Q: The target is ribonuclease P protein component 1 from a Candidatus Lokiarchaeota archaeon: MKIKPRNIINQKLIGLRVQVLSVHNNLPKWEGLIIDETKNLFIISEKNKKKEIRIPKNGNLFRFYVKNKIIEVNGSLLIGRPEYRIKMKRKY

The starting antibody Fv is: VH: QVQLVQSGAEVRKPGASVKVSCKASGDGFRYYIYSWVRQAPGQGLEWMGGILPLLGTENYAQAFQGRVTITANESTSTAYMELSSLRSEDTAIYYCARSDLYYRAFDYWGAGTLVTVSS VL: DIQMTQSPSTLSASIGDRVTITCRASEGIFDFLAWYQQKPGKAPKLLIYKASTLQSGAPSRFSGSGSGTDFTLTISSLQPDDFATYYCQQGLDYPLTFGGGTKLEIK

Modelled complex:
Amino acid sequence: MKIKPRNIINQKLIGLRVQVLSVHNNLPKWEGLIIDETKNLFIISEKNKKKEIRIPKNGNLFRFYVKNKIIEVNGSLLIGRPEYRIKMKRKY
Amino acid sequence: QVQLVQSGAEVRKPGASVKVSCKASGDGFRYYIYSWVRQAPGQGLEWMGGILPLLGTENYAQAFQGRVTITANESTSTAYMELSSLRSEDTAIYYCARSDLYYRAFDYWGAGTLVTVSS
Amino acid sequence: DIQMTQSPSTLSASIGDRVTITCRASEGIFDFLAWYQQKPGKAPKLLIYKASTLQSGAPSRFSGSGSGTDFTLTISSLQPDDFATYYCQQGLDYPLTFGGGTKLEIK
Repeated sequence: MKIKPRNIINQKLIGLRVQVLSVHNNLPKWEGLIIDETKNLFIISEKNKKKEIRIPKNGNLFRFYVKNKIIEVNGSLLIGRPEYRIKMKRKY
Repeated sequence: QVQLVQSGAEVRKPGASVKVSCKASGDGFRYYIYSWVRQAPGQGLEWMGGILPLLGTENYAQAFQGRVTITANESTSTAYMELSSLRSEDTAIYYCARSDLYYRAFDYWGAGTLVTVSS
Repeated sequence: DIQMTQSPSTLSASIGDRVTITCRASEGIFDFLAWYQQKPGKAPKLLIYKASTLQSGAPSRFSGSGSGTDFTLTISSLQPDDFATYYCQQGLDYPLTFGGGTKLEIK
């Protein structure tokens, strides 16, 4: 079941639990917590690892666990600095 | 191989405060959640709260909100828990426990610190 | 808060028995479920995480199953070392919460 990324693109993403998925084998490539982001990247603290990794938003599928829901979104829809993305929900 | 070394047993009177320390061995202290879990005599396990030093984020169980403060010192790889306004029902063993930030299962535990609150 | 309900609270069994302990979450927690063993005077010890993944160093006679709200810890052939109290714990959402425990006693 895939959820449309309507609400997630306007959300604060730092601190969220995330899986980064390969579209070719449907297996998680990385699991961790989003600790920072740029326009084009997420910075993720990988589970069971003592380091941070830089993951491109473009070219990856992101699965978020938000409360009791799974939200999968194409990273291309998450492009942009967090301060711009959050403000967009007030546009009209 | 991680060890969590806790400070020694404490005795306090009602109304006082207590601060318990938990020193973690090994690298990467900031990348794990350090939680405090208490167990009163003959009772089950009760999560009090935890800290992720990487983000400085703190989470507390509602029952302890306002009485418990959890802190961490990255330079000494040490987590702390301070419980204020002690009551006799706070008599318990207080465990420090470490979890990863994803599954949040406690893979390493300290030996526990007995805190006794009596008049 | 996510409440974790364990049953039974006490279980009597003999060496060699197959033992099953259950844990129910008040809302779906996917597979964010861990099992612990605790012996008197000792800290709890992680047996299983991610509902069914055996922790390194835990005996292979322990297994976990379930997802969503209903979870099971199974001991395939009970050994003398297995008489202890067992707890489940959810790791999905804060506050992290434990079940009430299941005391496994020798019959």

A: Every structure and every effect on binding described here comes from computation, not experiment.

Q: With each chain numbered sequentially, H: and L: marking the antibody's heavy and light chains and target residues unprefixed, what's H:L54->I/H:Y102->F likely to do to binding?

A: Likely enhance it. In CDR-H3, H:F102 keeps the tyrosine's backbone hydrogen bond to R17 and its packing against R17, E31, G32 and K47, and adds V18, Q19 and Y65. Losing the hydroxyl may let the ring settle more snugly against these strands. H:I54, in CDR-H2, still meets I35, and its share is unclear. This design becomes the reference, the running best on which trials are built and judged.

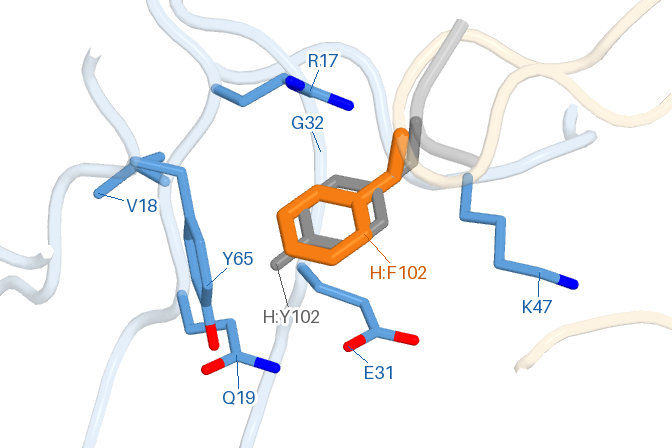
H:Y102->F, with the old side chain gray, the new one orange, and target residues including R17, V18, Q19 and Y65 blue. Each close-up shows one of several predicted models, with close polar atoms joined by dashes; the text goes by what most predictions agree on, which may be fewer bonds.

Q: Does H:F102->Y/H:R104->Y leave binding intact?

A: No, it's predicted to impair binding. The restored tyrosine loses K47 and Y65, and L:D93 loses a salt bridge to K67. H:Y104 still lies against R17 and removes a positive charge from beside it, but any relief seems insufficient. The reference stays.

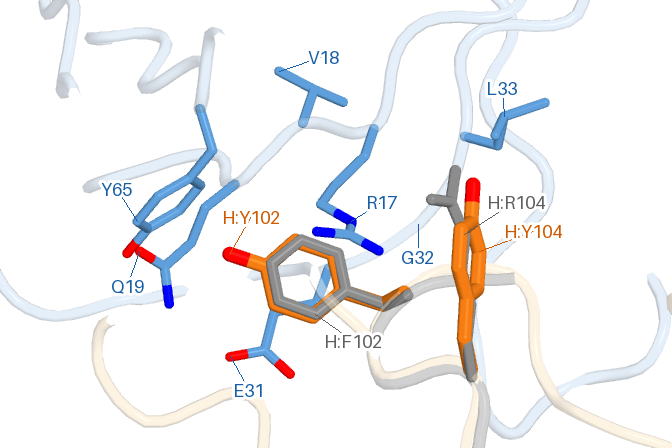
H:F102->Y/H:R104->Y with target residues including R17, Q19, E31 and Y65.

Q: Would H:L55->D/L:Y49->W be a gain or a loss for binding to the target?

A: A predicted loss. H:L55, in CDR-H2, covers I14 and I35, whereas aspartate only grazes L33. A short, charged side chain probably suits that hydrophobic patch poorly. H:Y31 also loses its hold on E52, and the framework tryptophan merely brushes K47.

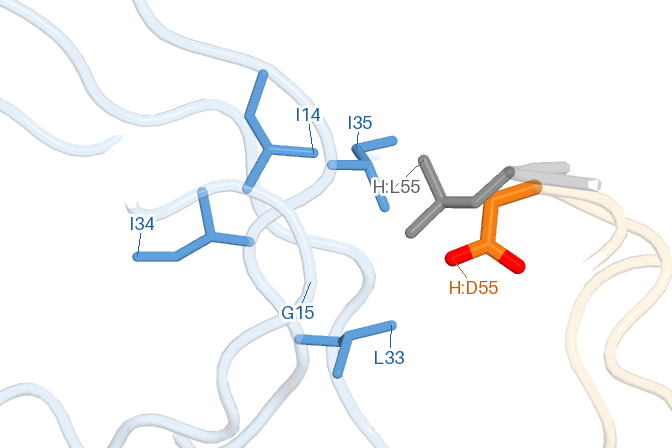
H:L55->D beside target residues I14, L33 and I35.

Q: What's the verdict on H:L101->V/L:L92->V?

A: Favourable: predicted binding improves, and both mutations join the reference. H:V101 keeps L33 and adds G32, so a compact side chain may fit this strand better. In CDR-L3, L:V92 gives up K67 but retains N68 and its backbone hydrogen bond to R17. Nearby, L:E27 gains a hydrogen bond to N68, while L:D93 trades its K67 salt bridge for packing. Either valine could be responsible.

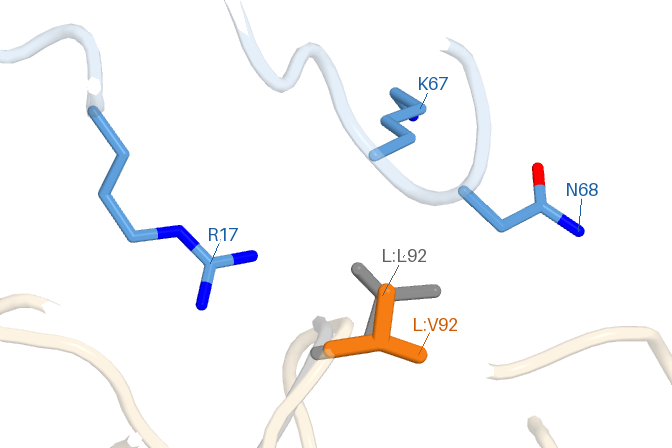
L:L92->V with target residues R17, K67 and N68.

Q: What's H:L55->N/L:V92->P likely to do to binding?

A: Likely diminish it sharply. Asparagine leaves I14 and only skims L33 and I35. Proline keeps the backbone bond to R17 but loses N68, and neighbouring L:G91 loses its own bond to R17, perhaps because proline reshapes the loop. Both sites may contribute, and neither mutation is kept.

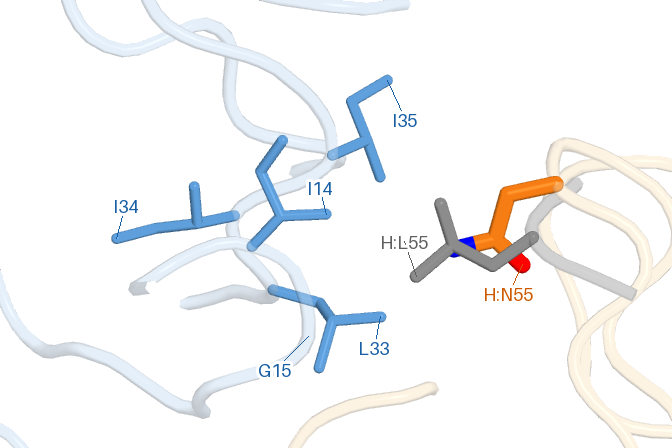
H:L55->N near target residues I14, L33 and I35.

Q: Does L:V92->L/L:D93->T leave binding intact?

A: Yes, essentially untouched in the prediction. Leucine meets R17 and N68 as valine does, and threonine rests against K67 as aspartate does. The negative charge at L:93 therefore looks dispensable here. The reference is unchanged.

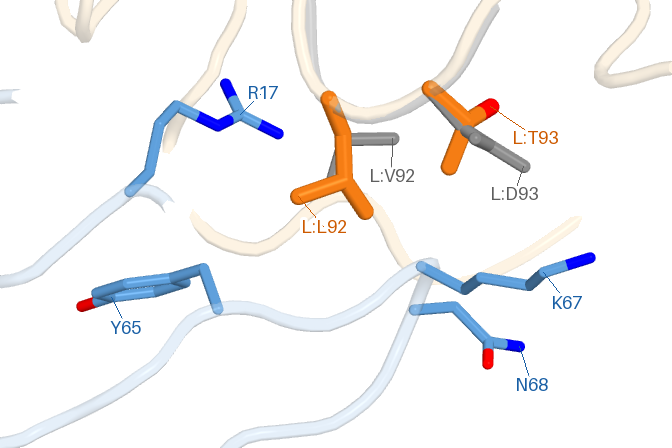
L:V92->L/L:D93->T with target residues R17, Y65, K67 and N68.

Q: Would L:F30->L/L:V92->I be a gain or a loss?

A: Neither one, as modelled, so the reference stands. In CDR-L1, leucine holds Y65 and I70 but lacks the ring's reach to N68 and K69. L:I92 adds K67, and the hydrogen bond to N68 passes from L:E27 to the backbone of L:G28. These changes may offset one another.

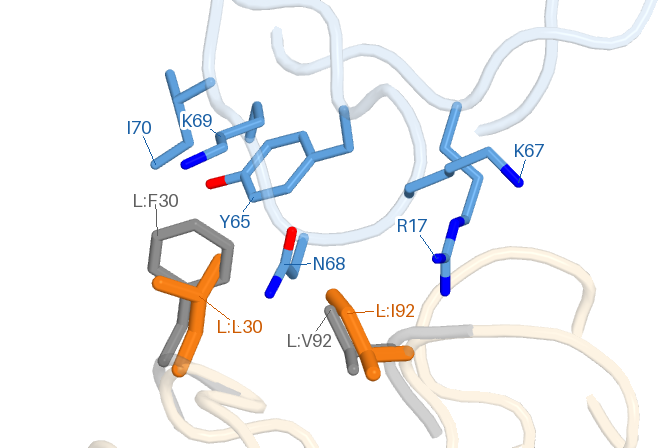
L:F30->L/L:V92->I among target residues Y65, K67, N68, K69 and I70.

Q: What's the verdict on H:D27->A/H:L55->T?

A: Unfavourable, with weaker predicted binding. Position H:27, in CDR-H1, hardly reaches K50 with either residue. Threonine keeps I35 but loses I14, suggesting that spanning both takes something like leucine's length, though removing the aspartate's charge could also matter.

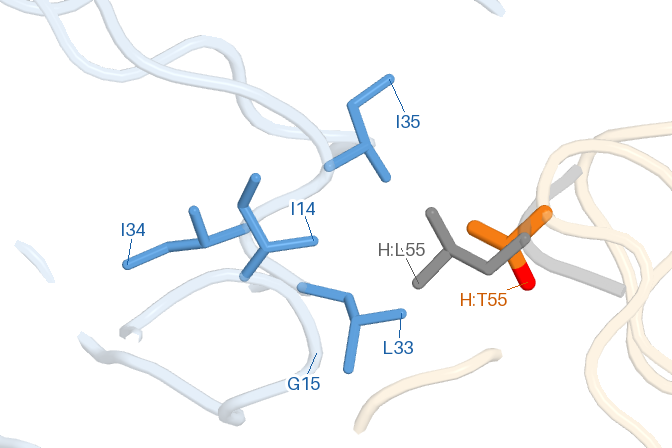
H:L55->T alongside target residues I14, L33 and I35.

Q: What's H:G28->P/L:G91->A likely to do to binding?

A: Likely enhance it, and both mutations enter the reference. H:P28 sits against K50, which glycine only brushes, and neighbouring H:D27 gains a salt bridge to that lysine. L:A91 keeps the backbone bond to R17 and adds no contact. Replacing flexible glycines may steady both loops, but their contributions can't be separated.

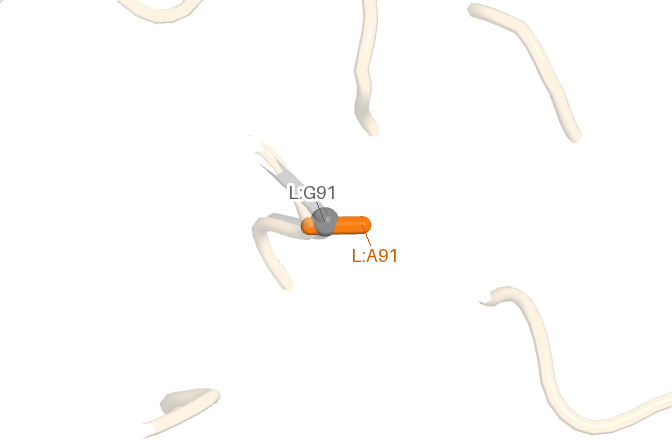
L:G91->A, with no target residue close enough to be drawn.

Q: Does H:Y103->D/L:V92->L leave binding intact?

A: Yes, predicted binding is about the same. H:Y103 hydrogen-bonds to E31 and lies against E31 and K47. Aspartate forms a salt bridge with K47 but puts a negative charge near E31, plausibly an even trade. L:L92 keeps valine's contacts, although L:E27 loses its bond to N68. Neither mutation is adopted.

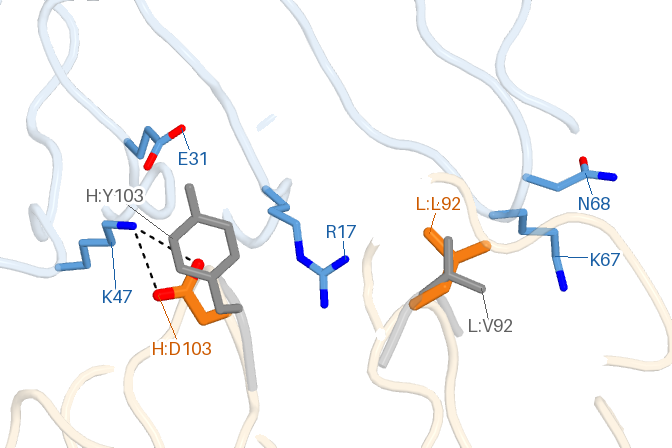
H:Y103->D/L:V92->L with target residues R17, E31, K47, K67 and N68.

Q: Would L:F32->D/L:V92->W be a gain or a loss?

A: A computed loss, despite new contacts. L:D32 forms a salt bridge with R17, and L:W92 extends to Y65, K69 and I70. However, the packing of L:F32 against R17 and Y65 disappears, and L:F30 loses Y65 too. An aromatic face may serve this arginine better than a charge that must shed water to pair with it, or the tryptophan may crowd its neighbours.

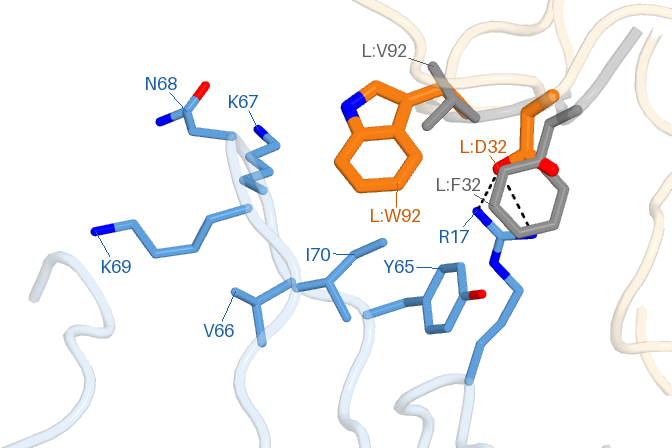
L:F32->D/L:V92->W with target residues including R17, Y65, N68 and I70.

Q: What's the verdict on H:D100->S/H:F102->L?

A: Unfavourable, with much weaker binding expected. Serine touches K47 as aspartate does. H:L102 retains R17 and E31 but loses V18, Q19, G32, K47 and Y65, and the packing of H:V101, H:Y103 and L:F30 thins as well. The missing ring is the likelier cause, although the lost charge near K47 may add to it.

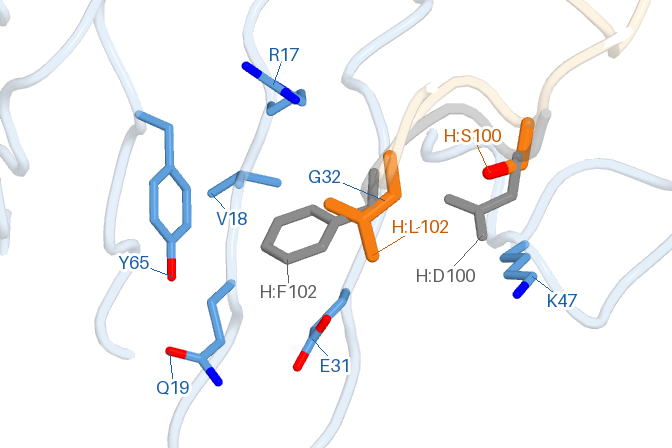
H:D100->S/H:F102->L with target residues including R17, E31, K47 and Y65.

Q: What's H:P28->G/H:R104->I likely to do to binding?

A: Likely diminish it. Returning to glycine loosens the contact with K50, and the H:D27 salt bridge goes too, supporting the idea that proline organises this loop. H:I104 still touches R17, now without the like charge, yet the pair shows no net benefit from that.

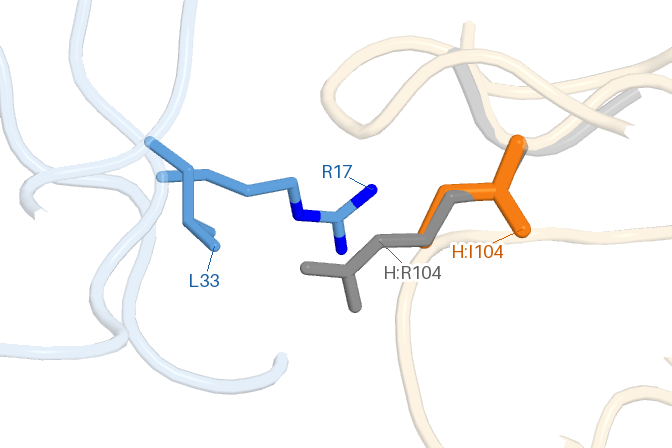
H:R104->I beside target residues R17 and L33.

Q: Does H:I54->M/H:F102->W leave binding intact?

A: No, it impairs modelled binding. Tryptophan reaches the same target residues as phenylalanine, so its own contacts don't explain the result. Methionine keeps I35 and exchanges E52 for S45. Around them, H:Y31 loses E52, H:D100 loses K47 and H:V101 loses G32, hinting that one or both replacements nudge their neighbours out of place.

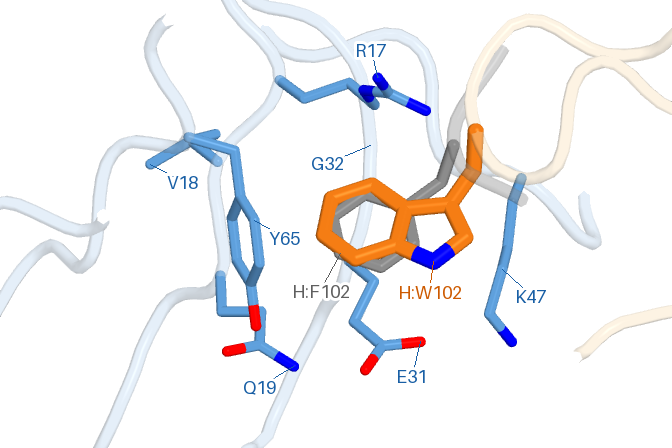
H:F102->W among target residues R17, Q19, E31, K47 and Y65.

Q: Would H:V101->F/L:D93->Q be a gain or a loss?

A: A loss, by prediction. H:F101 keeps L33 and reaches S45 but leaves G32, while H:F102 loses K47 and H:I54 loses E52. The ring may be too bulky for the space valine fills. L:Q93 preserves the contact with K67, making it the less obvious suspect.

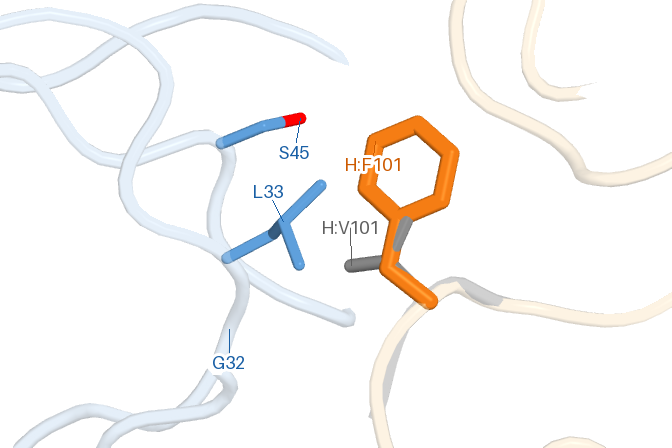
H:V101->F with target residues G32, L33 and S45.

Q: What's the verdict on H:F102->T/L:D93->Y?

A: Strongly unfavourable, with far weaker predicted binding. The variant can't be placed reliably on the target, so its contacts are unknown. Threonine probably cannot fill the space H:F102 occupies among R17, E31 and Y65, but a tyrosine next to K67 might also interfere.

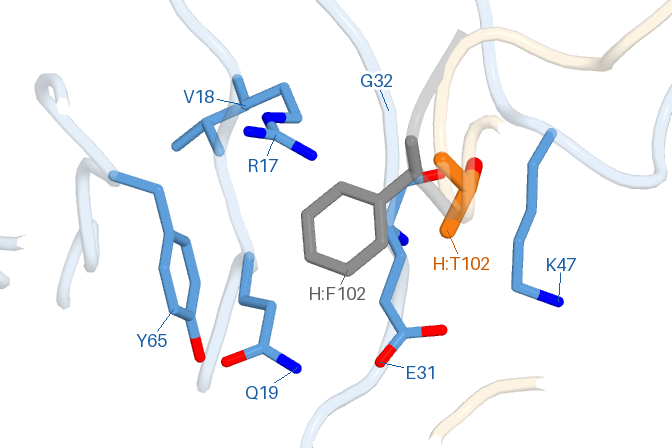
H:F102->T, overlaid on the reference's pose, with target residues including R17, E31 and Y65.

Q: What's H:L55->A/H:V101->N likely to do to binding?

A: Likely diminish it. H:N101 keeps G32 and L33 and adds hydrogen bonds to the backbone and side chain of S45. Alanine, though, loses I14 and I35 and finds no lasting contact. The new polar bonds apparently don't repay the lost hydrophobic cover.

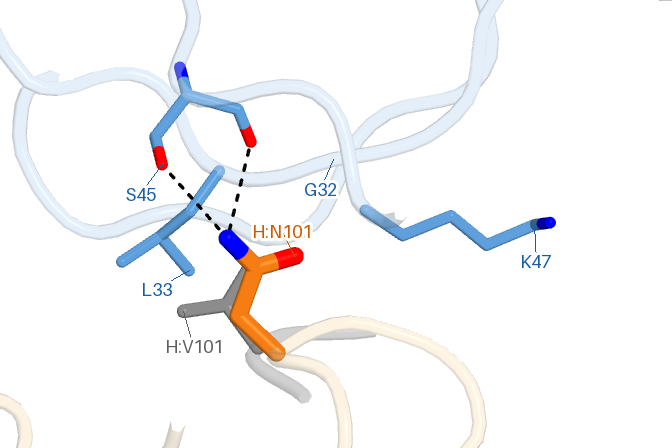
H:V101->N near target residues G32, L33, S45 and K47.

Q: Does H:D27->E/H:F102->R leave binding intact?

A: No, it's expected to impair binding severely, and no trustworthy arrangement of the complex emerges. Arginine would replace a well-packed ring with a positive charge near R17 and K47, a plausible cause. Glutamate keeps the charge that pairs with K50, but whether that bridge survives is unknown.

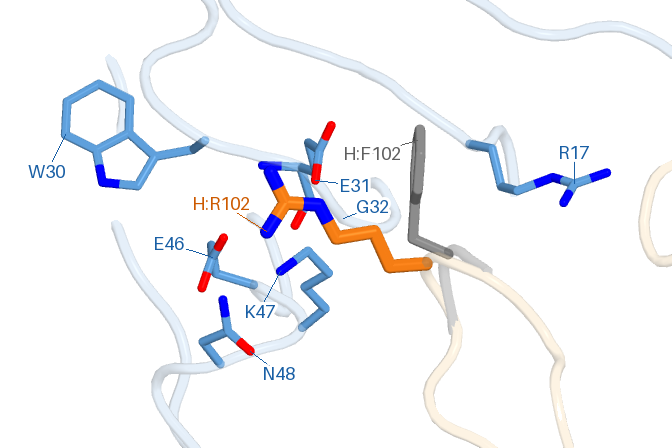
H:F102->R, overlaid on the reference's pose, with target residues including R17, E31 and K47.

Q: Which design comes out best overall?

A: The reference carrying H:G28->P/H:L54->I/H:L101->V/H:Y102->F/L:G91->A/L:L92->V. It's predicted to bind far better than the starting design, with a confidently modelled interface.

Its sequence is: VH: QVQLVQSGAEVRKPGASVKVSCKASGDPFRYYIYSWVRQAPGQGLEWMGGILPILGTENYAQAFQGRVTITANESTSTAYMELSSLRSEDTAIYYCARSDVFYRAFDYWGAGTLVTVSS VL: DIQMTQSPSTLSASIGDRVTITCRASEGIFDFLAWYQQKPGKAPKLLIYKASTLQSGAPSRFSGSGSGTDFTLTISSLQPDDFATYYCQQAVDYPLTFGGGTKLEIK

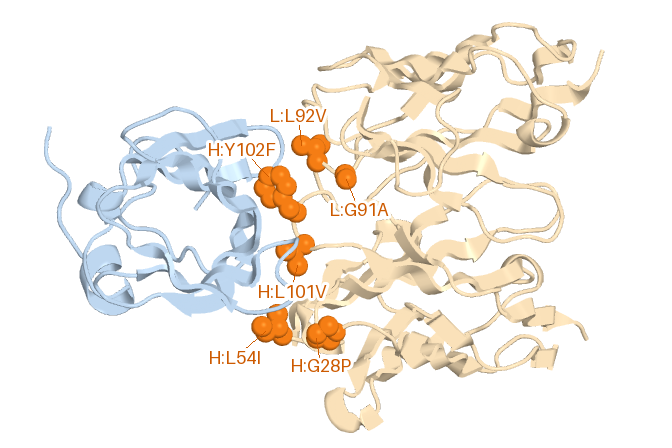
The whole final complex, with the target pale blue, the binder pale orange and side chains that differ from the start as orange spheres.

Q: What does this target want from a binder?

A: The predictions favour a closely fitted, largely hydrophobic centre, though paired mutations make each single-position preference an inference. Phenylalanine at H:102 is the clearest, lying across R17, V18, Q19, E31, G32, K47 and Y65. Beside it they favour compact valine at H:101 over G32 and L33, leucine at H:55 spanning I14 and I35, and isoleucine at H:54. R17 is held by backbone hydrogen bonds from H:102, L:91 and L:92, and by the ring of L:F32.

At the edges, the favoured design sets H:P28 and H:D27 against K50, pairs H:R30 with E52, and covers Y65 and I70 with a hydrophobic residue at L:30. There appears to be room for valine, leucine or isoleucine at L:92, threonine at L:93 and aspartate at H:103.

The predictions argue against replacing H:F102, especially with a non-aromatic residue, and against short or polar residues at H:55. They also cast doubt on a bulky ring at H:101 and on proline or tryptophan at L:92. Variants that gain a salt bridge or hydrogen bond while giving up the packing of L:F32 or H:L55 are predicted to bind less well.